Mutating a nanobody against a YraN family protein

The nanobody covered a patch of a YraN family protein from Reinekea where strands lay alongside helix and loop segments. The surface was chemically mixed, with aliphatic side chains and a tryptophan among charged and polar groups. All structures and outcomes described here were computed rather than measured, each effect on binding being judged from a structure prediction model's assessment of the interface.

Target sequence: MTSGHLQTGSASEDIALAHLEEHGLILVDKNVRFKAGEIDLICLDGKELVFVEVRFRKDERFGRAAETVTRAKQRKVIKAAALFLQSNRQWENHIMRFDVIGMNSHHEIEWIKGAFLATV

Starting nanobody: EVQLVESGGGTVQPGGSLRLSCEVSGTDFEIIRMGWDRQAPGKQRELVATITGKGYISYADSVKGRFAISRDKDKNTVYLEMNNLKPEDTAVYYCDVIYIDLTTSDVDRSWGQGTQVTVSS

Computed backbone of the complex, before any changes:
Amino acid sequence: MTSGHLQTGSASEDIALAHLEEHGLILVDKNVRFKAGEIDLICLDGKELVFVEVRFRKDERFGRAAETVTRAKQRKVIKAAALFLQSNRQWENHIMRFDVIGMNSHHEIEWIKGAFLATV
Amino acid sequence: EVQLVESGGGTVQPGGSLRLSCEVSGTDFEIIRMGWDRQAPGKQRELVATITGKGYISYADSVKGRFAISRDKDKNTVYLEMNNLKPEDTAVYYCDVIYIDLTTSDVDRSWGQGTQVTVSS
């Protein structure tokens, strides 16, 4: 039994998705992978298309999970979002938003809306 | 704008099965999410099952393992197979569709007229 233990990114993503859905977001796609980068979750929040990076950190002594998204990772997510839009032109005119959901082993969720911009 | 046509409701005994369908028609739209809400007398409408345009499925806890949602992309039709029905499943079931209008880029949500499901002996 793995009670109280969060697994790899798939389990964390399911918990993150449930949290987002409780707050009214609608799943568009998930686990979108390109050679240049990947996107954990893509959701609709009203008029915004939201690209969500899900981070898990078992031990927060070295920072909260949401704070672990480096600029290099941000650039990969932004590249993946651009590639997604090339294949999903129905969204090309929507406002993009990049969110981070951080989780720890104590079932605490931190949701940072607009955590970074598509400026790189 | 889209139009929704629901069918498949009815009366069954506890433990029985029903299959609901909802056909979505219109021009220049793309489905983001299709699904089913239900509303029992005196209760709030609740989301029962959804399937996204990419095929991702979600269920309310109360129906997991008993209901199965699916879609036919060629006909823009969503189905709900309801098995092992219980009296608590008695409600009006509404087709619930979120779509994007490809000419305006607006996202809209539409509900069908509803179909009655009654589970009684």

Residues are numbered sequentially along each chain, not by an antibody scheme, and belong to the binder unless assigned to the target. In the starting model, CDR1 and CDR3 between them covered target I26 and L44 in strands and target Q90 and W91 in a helix, while CDR2 lay against target strand residues L27, D29 and K30. Each trial mutated the running best, which was initially the starting design.

1. Y56H+I98V altered CDR2 and CDR3. Y56 had rested against target L27, D29 and K30, with hydrogen bonds to D29 and the K30 backbone, and I98 had touched target I26. Predicted affinity decreased, and the pair was dropped. H56 kept the tyrosine's contacts except the backbone bond, and V98 still reached target I26. Elsewhere, V107 gained contact with target W91, but K54 lost its salt bridge to target D29. The lost polar interactions may have outweighed the added packing.

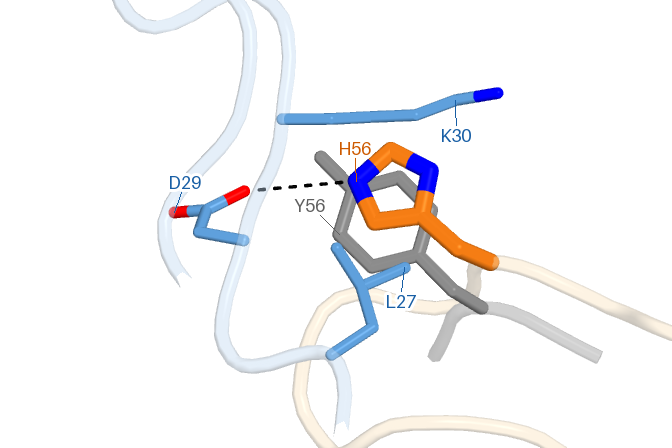
Y56H beside target L27, D29 and K30, with the old side chain in gray, the new one in orange and target residues in blue. In every panel, a dashed line is a polar contact in that particular model; the text follows the consensus of the predictions, so the two can differ.

2. K54H replaced the CDR2 lysine that lay against target D29 and formed a salt bridge with it. A large decrease in predicted affinity followed, so the lysine stayed. The variant could not be placed on the target with confidence. Histidine is shorter and mostly uncharged at neutral pH, which probably made it a poor partner for the aspartate.

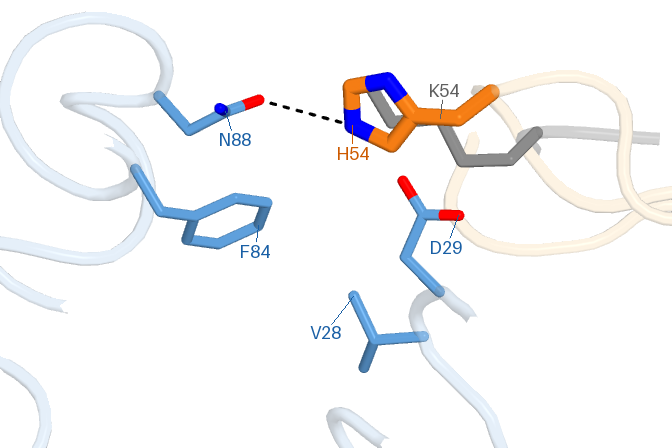
K54H with target V28, D29, F84 and N88.

3. R33F+S58A changed a CDR1 arginine that touched target I26 and a CDR2 serine that only grazed target E21. Predicted affinity fell sharply, and neither mutation was kept. No reliable pose emerged to explain the loss. A rigid ring may have fitted badly where the flexible arginine had been, but its effect could not be separated from that of S58A.

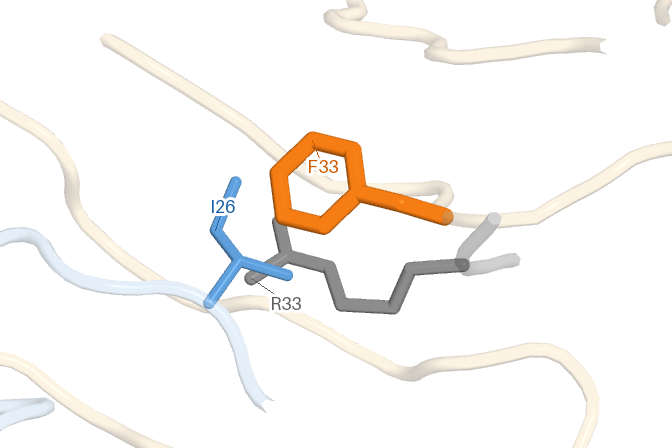
R33F next to target I26.

4. Y56L+I98V put leucine in place of the tyrosine spanning target L27, D29 and K30, and shortened the isoleucine on target I26. The pair greatly decreased predicted affinity and was discarded. The binding geometry was uncertain, but leucine has neither an aromatic ring nor a hydrogen-bonding side chain, which could explain why it fared worse than histidine had alongside the same I98V.

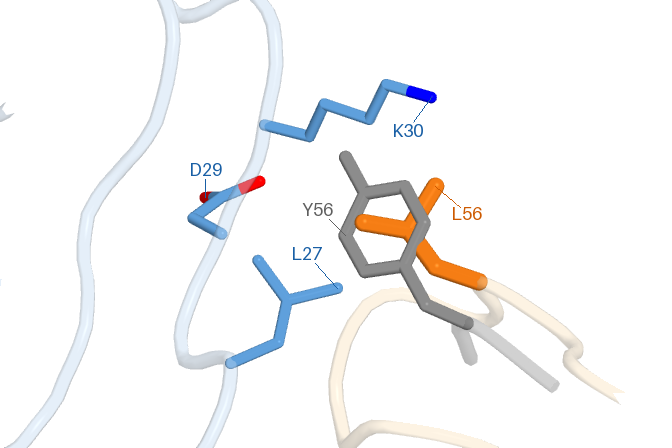
Y56L with target L27, D29 and K30.

5. E30T+T52V involved a CDR1 glutamate hydrogen-bonded to target Q90 and a CDR2 threonine resting on target L27. Predicted affinity decreased, leaving the running best unchanged. The model gave no dependable contacts. Valine resembles threonine in shape but lacks its hydroxyl, and threonine has less reach than glutamate, so either mutation might have removed a useful polar interaction.

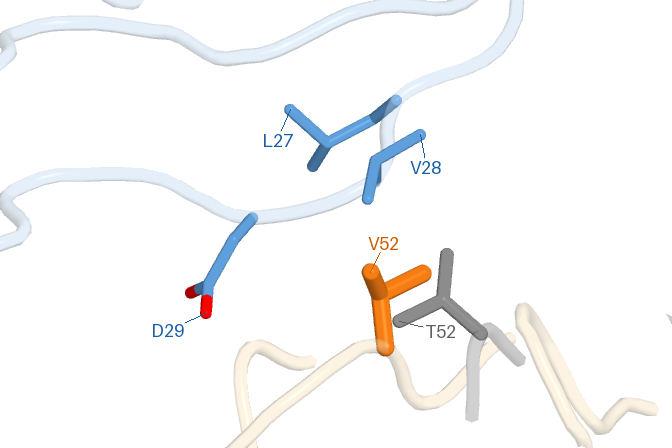
T52V beside target L27, V28 and D29.

6. K54Q+Y56K replaced both the lysine paired with target D29 and the tyrosine lying across target L27, D29 and K30. Predicted affinity dropped steeply, and the variant was set aside. Its position on the target was unresolved. Moving the positive charge from position 54 to 56 apparently did not make up for the original interactions, perhaps because it brought a lysine near target K30.

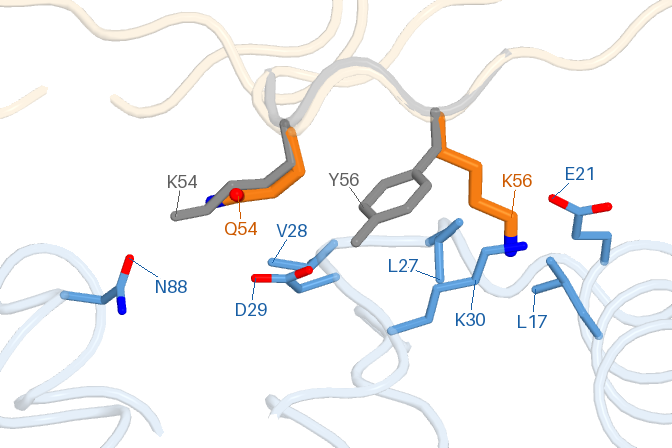
K54Q+Y56K overlaid on the earlier design's pose, with target E21, L27, D29, K30 and N88.

7. I100V+S105G trimmed two CDR3 side chains. I100 had packed against target Q90 and W91, whereas S105 had only brushed target loop residues N93 and H94. The result was a decrease in predicted affinity, and the pair was not retained. V100 held target W91 but lost Q90, G105 just reached target H94, and R33 lost its contact with target I26. Reduced packing was a plausible cause, although glycine may also have loosened the loop.

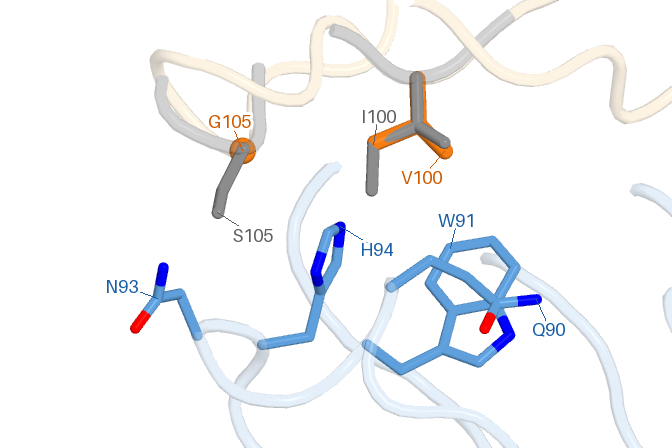
I100V+S105G with target Q90, W91, N93 and H94.

8. I32P+K54L changed the CDR1 isoleucine on target W91 together with the lysine bridging to target D29. Predicted affinity decreased greatly, and both original residues stayed. No trustworthy complex was obtained. Leucine cannot form the salt bridge and proline restricts the backbone, so either could have been responsible.

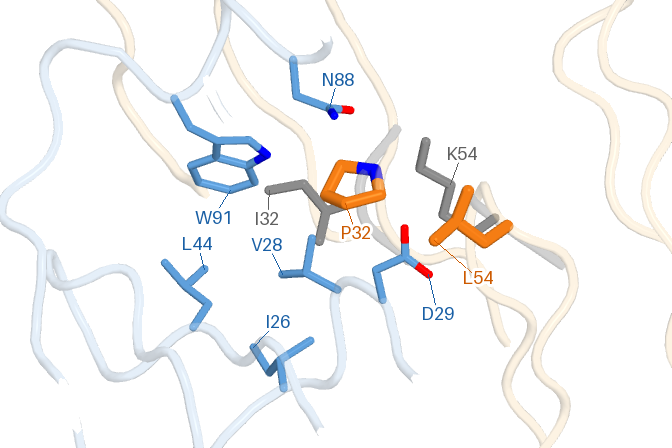
I32P+K54L overlaid on the earlier design's pose, with target I26, D29, L44, N88 and W91.

9. K54F exchanged the lysine at target D29 for an aromatic residue. This caused a large fall in predicted affinity and was not carried forward. The pose was again uncertain, but as a single mutation it supported the inference that this site needed a flexible, positively charged side chain, for which hydrophobic bulk was no substitute.

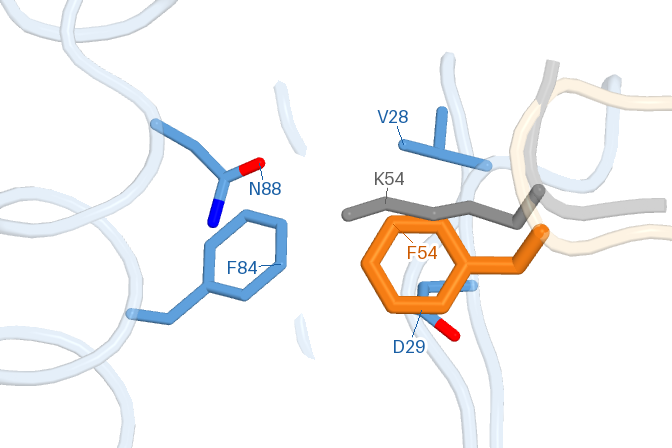
K54F overlaid on the earlier design's pose, with target V28, D29, F84 and N88.

10. E30D+Y56V shortened the glutamate bonded to target Q90 and replaced the tyrosine covering target L27, D29 and K30. Predicted affinity was much lower, and the starting design remained the running best. Contacts could not be assigned reliably. A small, branched valine probably could not cover the strand as tyrosine had, though E30D may have contributed.

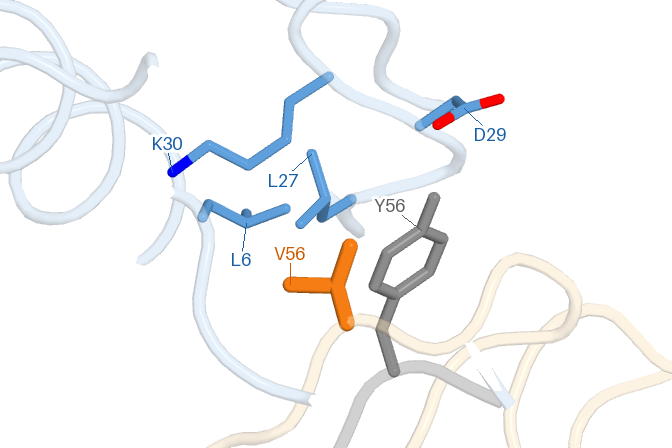
Y56V with target L6, L27, D29 and K30.

11. S58K+V107I enlarged the CDR2 serine that scarcely reached target E21 and the CDR3 valine on target L44. Predicted affinity increased, and the variant became the running best. K58 lay against target E21, a helix residue, and formed a salt bridge with it. I107 kept target L44 and extended to target K47 and H94 in loops. Both the charge pairing and the wider packing plausibly helped, but their shares were not separated.

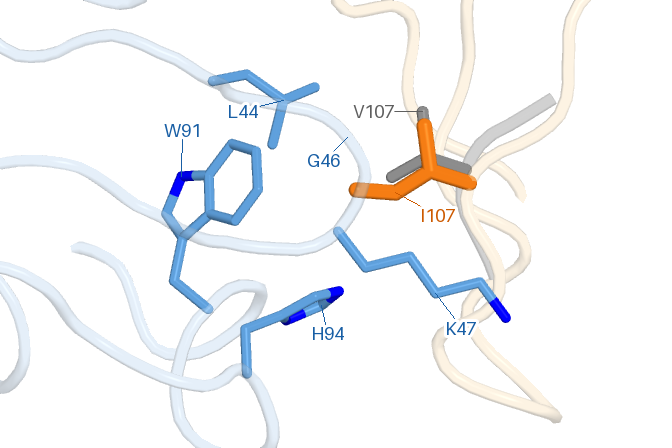
V107I among target L44, G46, K47, W91 and H94.

12. K54H was applied to the new running best, in which K54 still formed its salt bridge with target D29. Predicted affinity again decreased sharply, and the mutation was rejected. With no convincing pose for the variant, it appeared that the contacts gained at positions 58 and 107 could not compensate for losing this lysine.

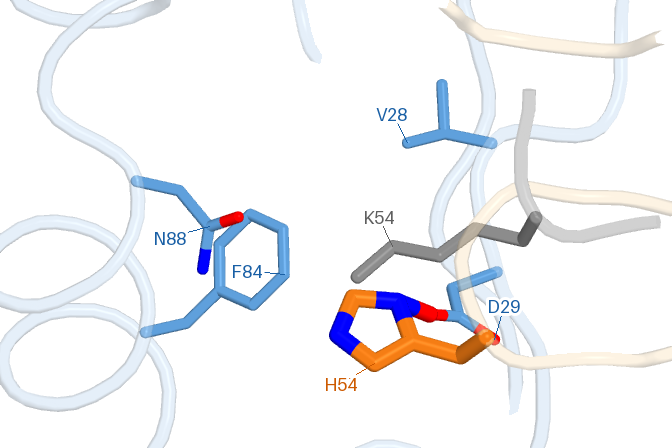
K54H beside target V28, D29, F84 and N88.

13. I32V+I98V shortened two isoleucines by one carbon each, the first in CDR1 against target W91 and the second in CDR3 against target I26. Predicted affinity rose, and both mutations joined the running best. Each valine kept its predecessor's partner. Elsewhere, K54 gained a hydrogen bond to target N88, while E30 lost its bond to target Q90. The smaller side chains may have let the loops settle differently. I98V had also been present in trials 1 and 4, which suggested that those losses arose mainly at position 56.

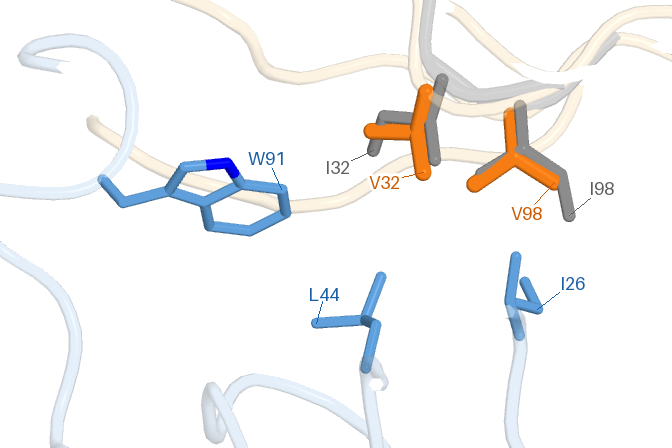
I32V+I98V with target I26, L44 and W91.

14. K54H now replaced a lysine that engaged both target D29, through the salt bridge, and target N88, through the hydrogen bond. The decrease in predicted affinity was once more large, and K54 was retained. The model could not settle on a pose. The same result in three backgrounds suggested that histidine lacked the charge or reach needed here.

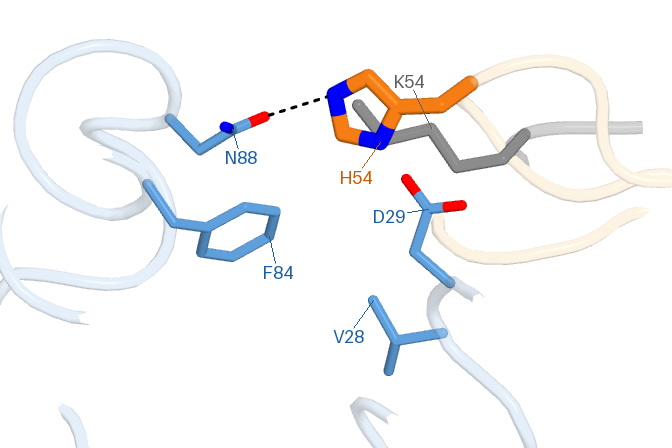
K54H near target V28, D29, F84 and N88.

15. Y56W+L102E enlarged the aromatic residue on target L27, D29 and K30, and put a charge in place of a CDR3 leucine in marginal contact with target Q90. Predicted affinity fell far below that of the running best, so the pair was dropped. No reliable interface was modelled. Tryptophan may have been too bulky, or unable to mimic the tyrosine hydroxyl, but a penalty from the new glutamate was also possible.

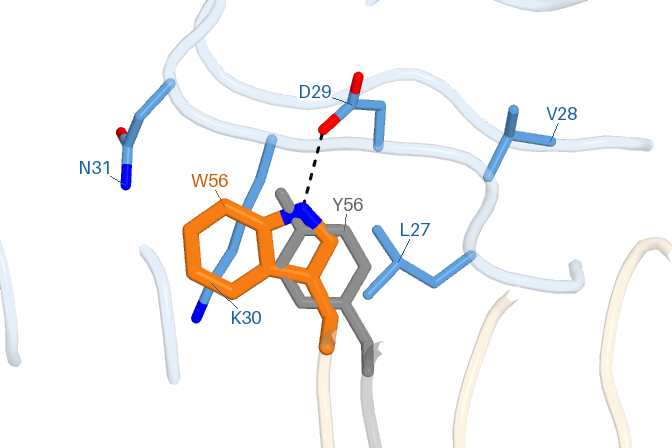
Y56W along target residues L27 to N31.

16. E30S shortened the CDR1 glutamate, which by then touched target Q90 without hydrogen bonding to it. An increase in predicted affinity made this variant the running best. S30 still contacted target Q90, and I107 gained contact with target W91. The local contacts did not explain the gain, although a small, neutral residue may have allowed closer seating elsewhere.

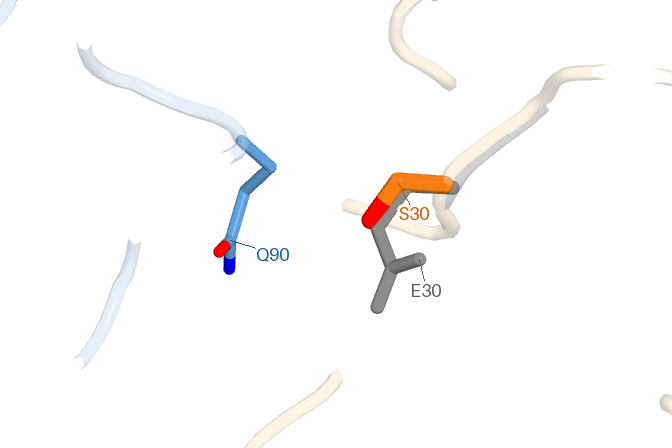
E30S next to target Q90.

17. I100M+I107H replaced two CDR3 isoleucines. Both had touched target W91 and H94, with I100 also reaching target Q90 and I107 reaching target L44 and K47. Predicted affinity decreased steeply, and neither mutation was adopted. The variant had no well-defined placement. A more flexible methionine, a more polar histidine or both probably disturbed the hydrophobic packing around the target tryptophan.

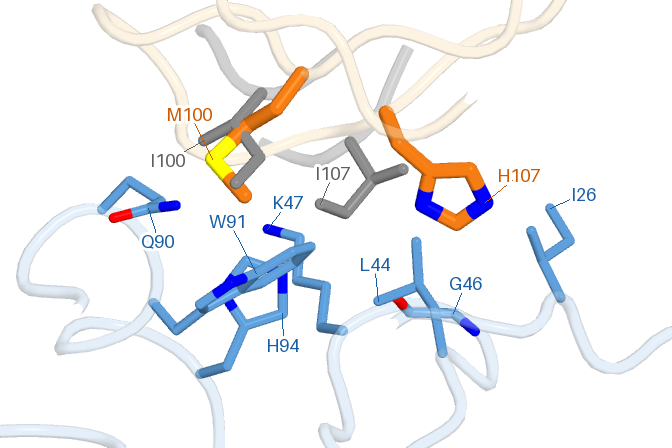
I100M+I107H with target L44, K47, Q90, W91 and H94.

18. I100V+S105N changed the isoleucine on target Q90, W91 and H94 and a serine that by then made a backbone hydrogen bond to target H94. Predicted affinity showed a large decrease, and the running best stood. N105 kept that bond and added packing against target H94, but V100 retained only target W91, and K58 lost its packing against target E21. Together with trial 7, this suggested that valine was too short at position 100, although I100V was never tested alone.

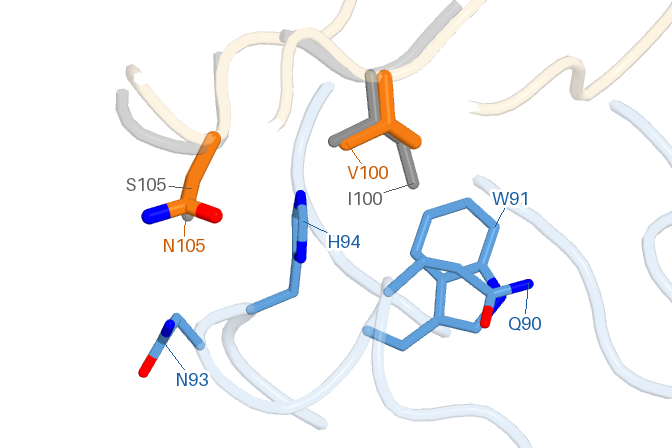
I100V+S105N with target Q90, W91, N93 and H94.

The best design overall came from trial 16 and carried E30S+I32V+S58K+I98V+V107I. Its predicted affinity was far higher than that of the starting nanobody, and its interface was modelled with confidence.

Final nanobody: EVQLVESGGGTVQPGGSLRLSCEVSGTDFSIVRMGWDRQAPGKQRELVATITGKGYIKYADSVKGRFAISRDKDKNTVYLEMNNLKPEDTAVYYCDVVYIDLTTSDIDRSWGQGTQVTVSS

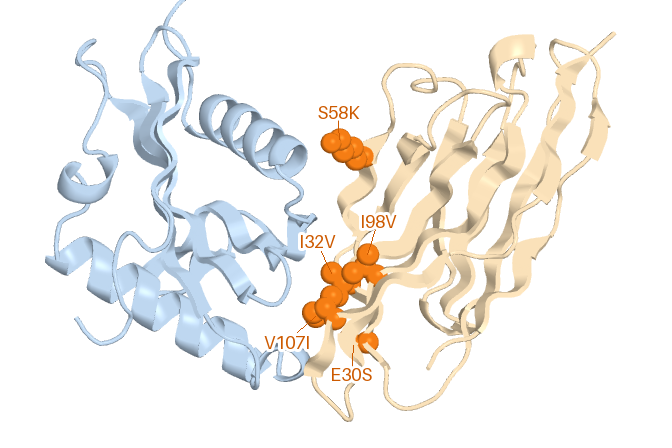
The whole final complex, with the target in pale blue, the binder in pale orange and side chains that differ from the start as orange spheres.

Against this target, the predictions favored a CDR2 that matched the charged surface: lysine at position 54 for target D29 and N88, tyrosine at 56 to cover target L27, D29 and K30 while hydrogen bonding to D29, and lysine at 58 for target E21. The case for K54 was clearest, since it rested on single mutations. Over target I26, L44 and W91, they favored branched aliphatic side chains, with valine sufficient at 32 and 98 and isoleucine giving wider contact at 100 and 107, although these preferences came from paired mutations. Serine was preferred to glutamate at 30, beside target Q90. The final model also drew on R33 against target I26, L102 against target Q90, a backbone hydrogen bond from S105 to target H94, and a salt bridge from D106 to target K47. The predictions disfavored every variant that replaced K54, Y56 or I100, as well as the pairs that introduced proline at 32, phenylalanine at 33, valine at 52 or histidine at 107.